A binder for this site on a bacterial DUF1287 domain-containing protein has to satisfy mixed chemistry. Nonpolar side chains lie close to carboxylates and exposed backbone, so the binder must cover the greasy surface without leaving polar groups stripped of water and unpaired. The candidate is a 122-residue nanobody, numbered sequentially rather than by an antibody convention.

Target sequence: MCGTASLTRQLQAQPILNMQPGDVLIRGGFPGHAVIVMDMAENAAGEKIYLLAQSYMPAQDIHILNNPNNKTMSPWYVLNNQDDIQTPEYFFTKEQLKTW

Starting nanobody: QVQLQESGGGLVQAGGSLRLSCAASGTILSEVPTGWYRQAPGKERELVASILPSGSAFYADSVKGRFTISRDNAKNTVYLQMNSLKPEDTAVYYCAVIIIDPSGRYGAYYYWGQGTQVTVSS

Every structure here, and every gain, loss or tie in binding, is a computed estimate rather than a measurement.

In the starting model, the binder's CDR2 covers the target strand from Ala41 to Asn43, along with target Ile49, Met73 and Trp76. CDR3 pairs its backbone with target Ile64 and Asn66, while the framework meets target Asp39 and Glu42. This design is the first running best.

The predicted binding outlook for Ser50Lys, in CDR2, is strongly negative. The serine only grazes target Trp76, and with lysine no reliable complex emerges. A long, charged side chain probably finds too little room or water beside the indole.

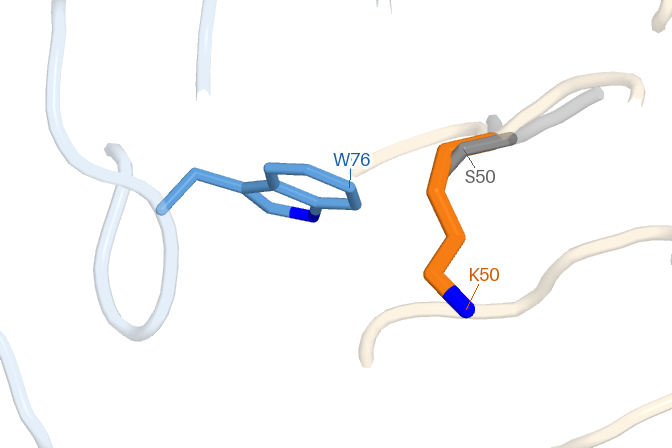
Ser50Lys beside target Trp76, with the old side chain gray, the new one orange and the target blue. Dashes in these pictures mark polar contacts in a single prediction; only those that persist from model to model count as bonds in the text.

Together, the CDR2 substitutions Leu52Tyr and Tyr59Ile greatly reduce predicted affinity. Binder Leu52 rests against target Met73 and Trp76, and binder Tyr59 pairs its backbone with target Glu42. The mutant cannot be placed with confidence, and either change could be responsible.

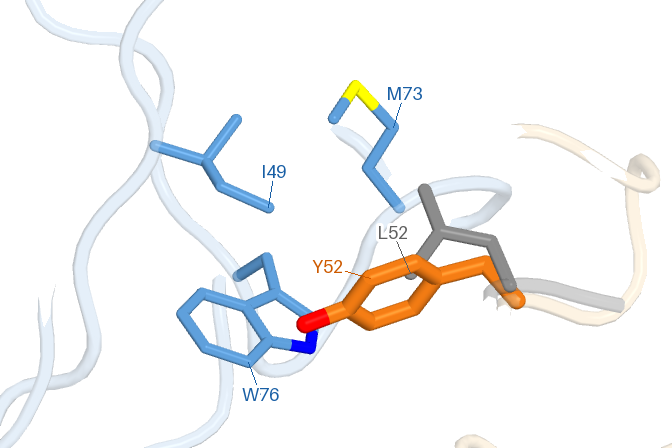
Leu52Tyr, overlaid on the earlier design's pose, with target Ile49, Met73 and Trp76.

Compared with the running best, Leu52Tyr with Ala57Pro is computed to be far worse, and its binding mode is uncertain. Binder Ala57, also in CDR2, hardly reaches target Asn43, but proline could distort the backbone there. Both mutants containing Tyr52 fare badly, which suggests that the ring is too bulky, although neither isolates it.

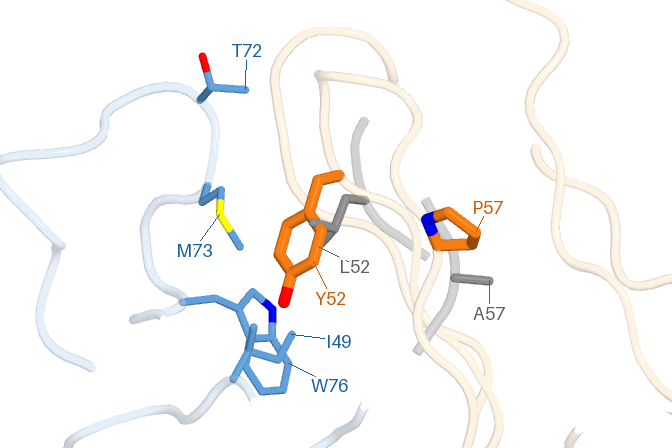
Leu52Tyr and Ala57Pro with target Ile49, Thr72, Met73 and Trp76.

The Gly107Tyr and Tyr109Asp mutant, altered in CDR3, is predicted to be a stronger binder than the running best. Binder Gly107 only brushes target Ile64 and Asn66, whereas the new tyrosine lies against target His63. Binder Tyr109 gives up its packing and hydrogen bond with that histidine, and the aspartate makes no lasting contact. Binder Ile98 also loses touch with target Leu51. The histidine may be better served by a ring at position 107, but the credit belongs to the pair, and both are carried forward.

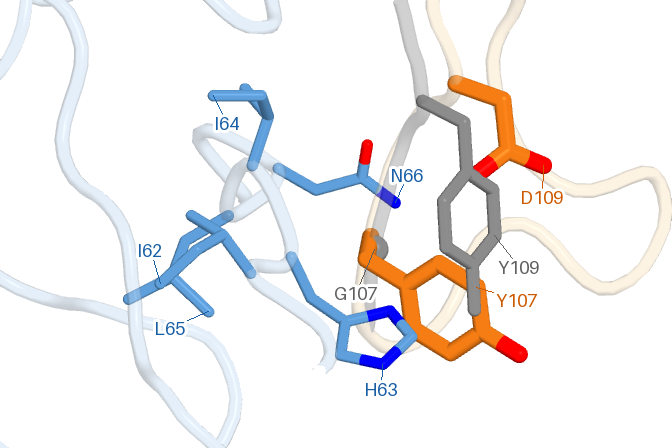
Gly107Tyr and Tyr109Asp with the target segment from Ile62 to Asn66.

Here Pro33Tyr in CDR1, with Ile98Leu in CDR3, sharply lowers predicted binding. The original residues sit against target Trp76 and Pro75, respectively, and the mutant has no dependable pose. Since leucine is as nonpolar as isoleucine, its different branching or the tyrosine's bulk may spoil a close fit.

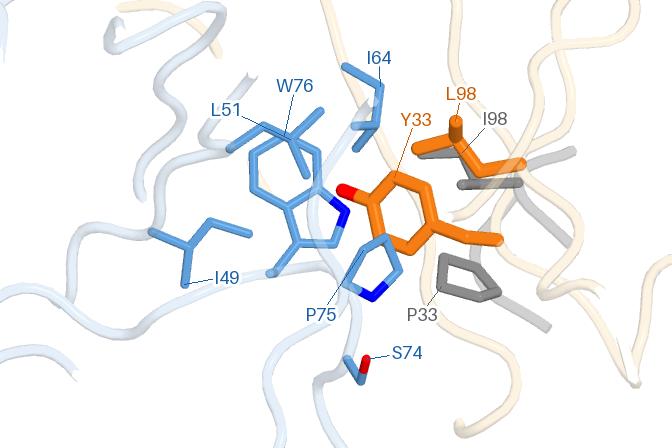
Pro33Tyr and Ile98Leu with target Leu51, Ile64, Pro75 and Trp76.

With Ser50Arg and Ile98Gln on the binder, modelled binding is far down against the running best. A glancing contact with target Trp76 and nonpolar packing on target Pro75 give way to an unresolved complex. The result is consistent with positive charge being unwelcome at position 50, though the polar glutamine may also contribute.

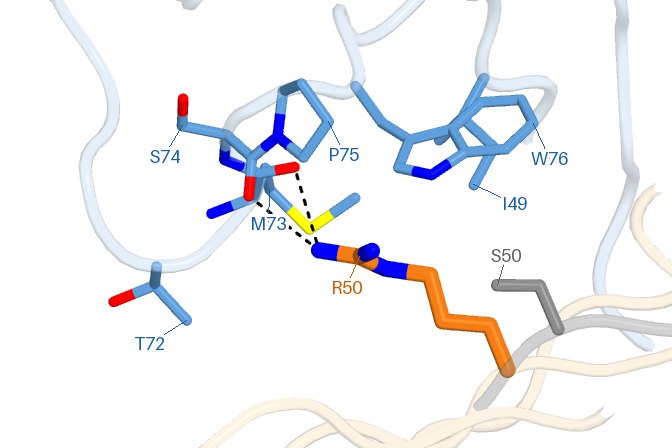
Ser50Arg with target Ile49 and the loop from Thr72 to Trp76.

For Phe58Ser, in CDR2, the computed outlook is strongly negative. The phenyl ring spreads across target Ala41, Glu42, Asn43, Glu47 and Ile49, while serine reaches only Ala41, Glu42 and Ile49. Elsewhere, binder Arg105 gains a backbone hydrogen bond to target Asn66, and binder Tyr106 loses contact with target Glu89. This lone substitution suggests that the surface buried by the ring matters greatly.

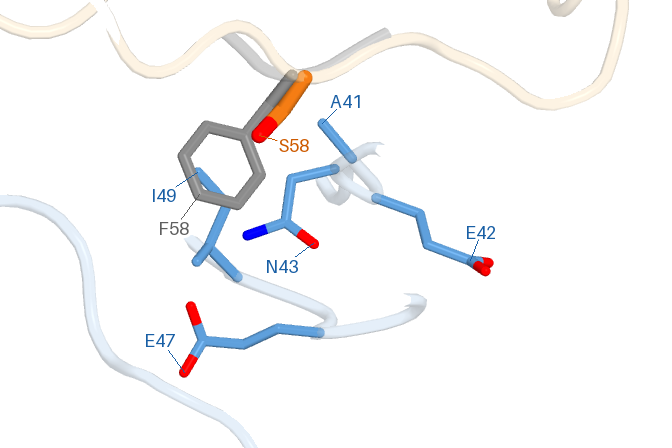
Phe58Ser with target Ala41, Glu42, Asn43, Glu47 and Ile49.

The Phe58Trp and Tyr110Asn substitutions severely reduce expected affinity. One enlarges the ring lying on the target strand, and the other removes a CDR3 tyrosine that hydrogen bonds to target Asp39 and leans on target Ile64. Tryptophan may be too large, but there is no trustworthy pose, and the two effects cannot be separated.

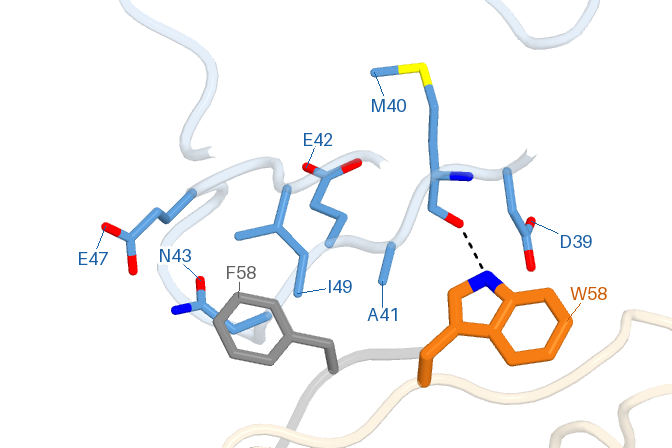
Phe58Trp with target Asp39 through Asn43, Glu47 and Ile49.

Against the running best, Ser50Leu with Phe58Asn is predicted to be worse. Binder Leu50 packs against target Trp76, which the serine only skims, but binder Leu52 loses its own contact with that indole. Binder Asn58 keeps the phenylalanine's neighbours except target Glu47 and hydrogen bonds to the backbone of target Asn43. Binder Arg105 also gains a backbone bond to target Asn66. These additions apparently fail to repay the lost packing.

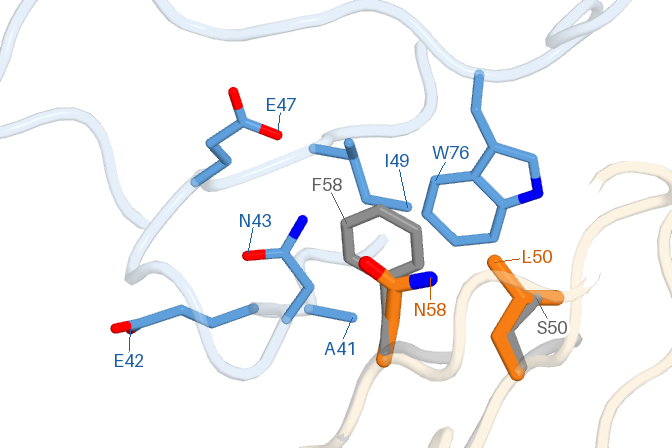
Phe58Asn and Ser50Leu with target Ala41 through Asn43, Glu47, Ile49 and Trp76.

The Tyr59Trp mutant is about the same as the running best in predicted binding and is not retained. The backbone bond to target Glu42 survives, and the larger ring adds contact with target Asn43 to no evident benefit. This position seems to contribute mainly through its backbone.

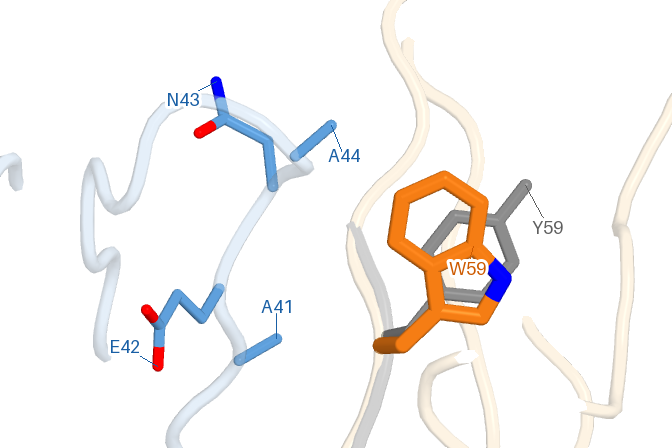
Tyr59Trp with target Ala41 through Ala44.

Here Phe58Thr, with Ala108Arg in CDR3, steeply lowers computed binding. Threonine removes the broad aromatic contact, while arginine replaces a small residue that pairs with the backbone of target Ile64 and touches target Pro75. No convincing complex results. Losing the ring could suffice, as with serine, so the arginine's effect remains unknown.

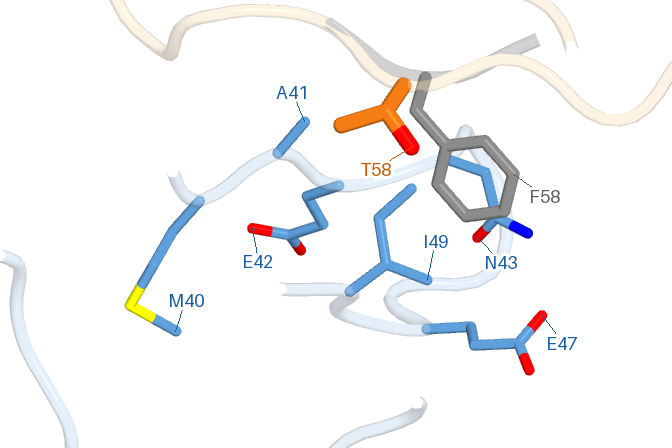
Phe58Thr, overlaid on the earlier design's pose, with target Met40 through Asn43, Glu47 and Ile49.

With Ala108Ser on the binder, predicted binding is up against the running best. Serine preserves the backbone bond to target Ile64, packs against that residue instead of target Pro75, and adds a hydrogen bond to target Asn66. A hydroxyl plausibly suits this spot because it reaches the amide with little added bulk. The substitution is carried forward.

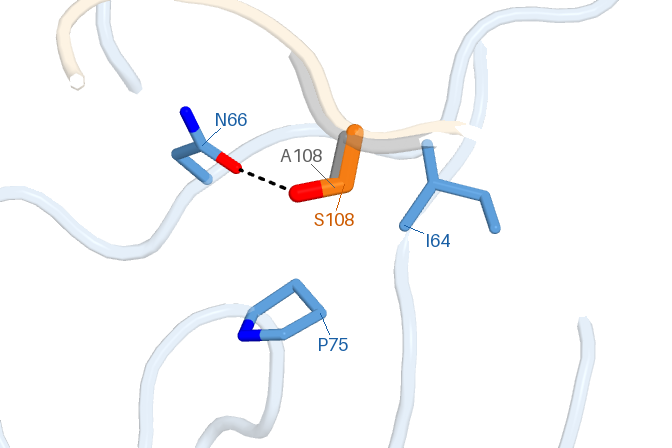
Ala108Ser with target Ile64, Asn66 and Pro75.

The modelled outlook for Ile100Asp with Tyr110Gln, both in CDR3, is positive. Binder Ile100 scarcely meets target Asn66, whereas aspartate accepts a hydrogen bond from it. Binder Gln110 stays against target Ile64 but lacks the tyrosine's bond to target Asp39. The new bond may outweigh the lost one, although neither substitution is tested alone. Both join the running best.

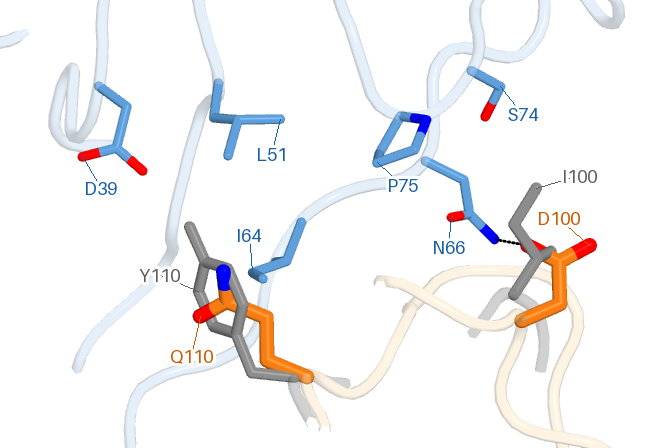
Tyr110Gln and Ile100Asp with target Asp39, Leu51, Ile64, Asn66 and Pro75.

The Arg105Gly substitution in CDR3 is essentially neutral for predicted affinity and is not kept. This position bonds to target Asn66 through its backbone, which glycine also does, so the arginine side chain appears dispensable.

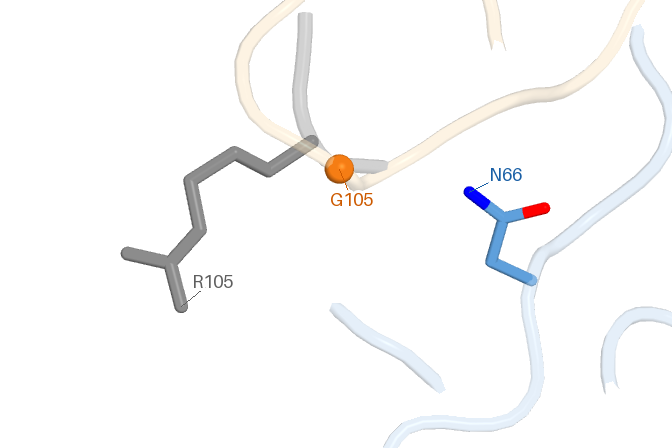
Arg105Gly with target Asn66.

Set against the running best, Pro53Ala in CDR2 is computed to be roughly equivalent. Neither residue makes a persistent target contact, which probably explains the indifference. The proline stays.

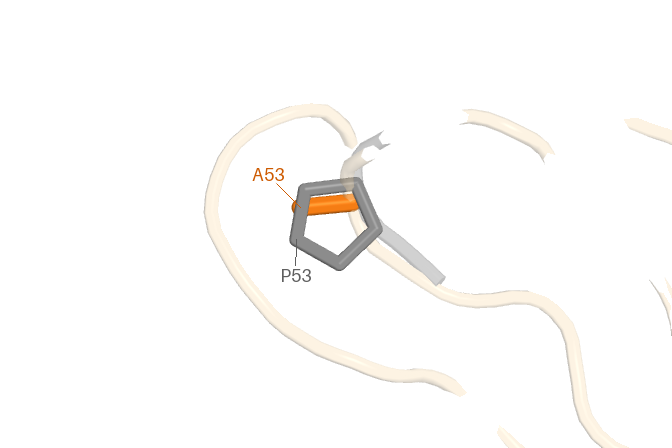
Pro53Ala, with no target residue near enough to draw.

The mutant combining Pro53Ala and Arg105Gly is little different from the running best in expected binding. Binder Gly105 keeps the backbone bond to target Asn66, binder Ala53 now just reaches target Thr72, and binder Ser50 settles against target Trp76. These shifts bring no clear advantage, and neither substitution is adopted.

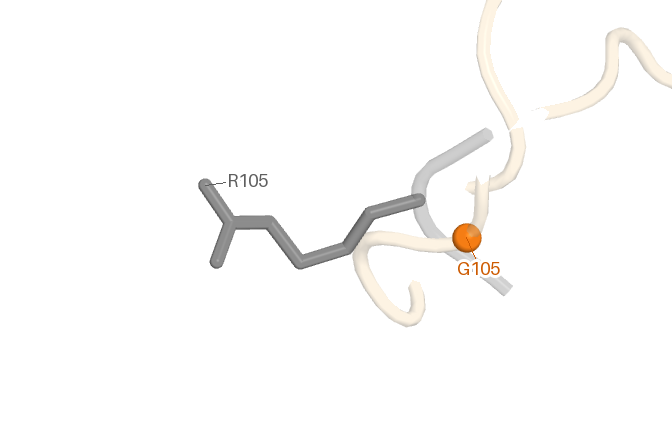
Arg105Gly in the double mutant, with no target residue near enough to draw.

The best design overall carries Ile100Asp, Gly107Tyr, Ala108Ser, Tyr109Asp and Tyr110Gln, all in CDR3. It is predicted to bind far better than the starting nanobody, and its interface is modelled with confidence.

Final sequence: QVQLQESGGGLVQAGGSLRLSCAASGTILSEVPTGWYRQAPGKERELVASILPSGSAFYADSVKGRFTISRDNAKNTVYLQMNSLKPEDTAVYYCAVIIDDPSGRYYSDQYWGQGTQVTVSS

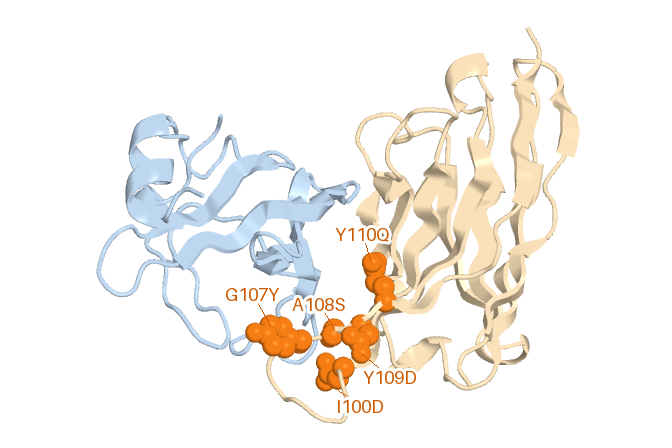
The whole final complex, with the target pale blue, the binder pale orange and the substituted side chains as orange spheres.

The predictions favor a binder that preserves its nonpolar fit: Phe58 across target Ala41 to Asn43 and Ile49, Pro33, Leu47 and Leu52 around target Trp76, and Ile98 against target Leu51, Ile64 and Pro75. Binder Tyr37 hydrogen bonds to target Asp39 and binder Lys64 forms a salt bridge with target Glu42, though neither is varied here. Binder positions 59 and 105 bond through their backbones and tolerate tryptophan and glycine, respectively.

In CDR3, the favored arrangement pairs the backbones of binder positions 106 and 108 with target Asn66 and Ile64, and offers target Asn66 short polar side chains from Asp100 and Ser108. Binder Tyr107 covers target His63 and Leu65 and hydrogen bonds to target Glu89 in the final model, while positions 109 and 110 need not stay aromatic when their companion substitutions are present. The clearest things to avoid are lysine at binder position 50 and shrinking Phe58 to serine. On the weaker evidence of paired substitutions, the predictions also disfavor other replacements tried at 58, arginine at 50, tyrosine at 33 or 52, and leucine or glutamine at 98.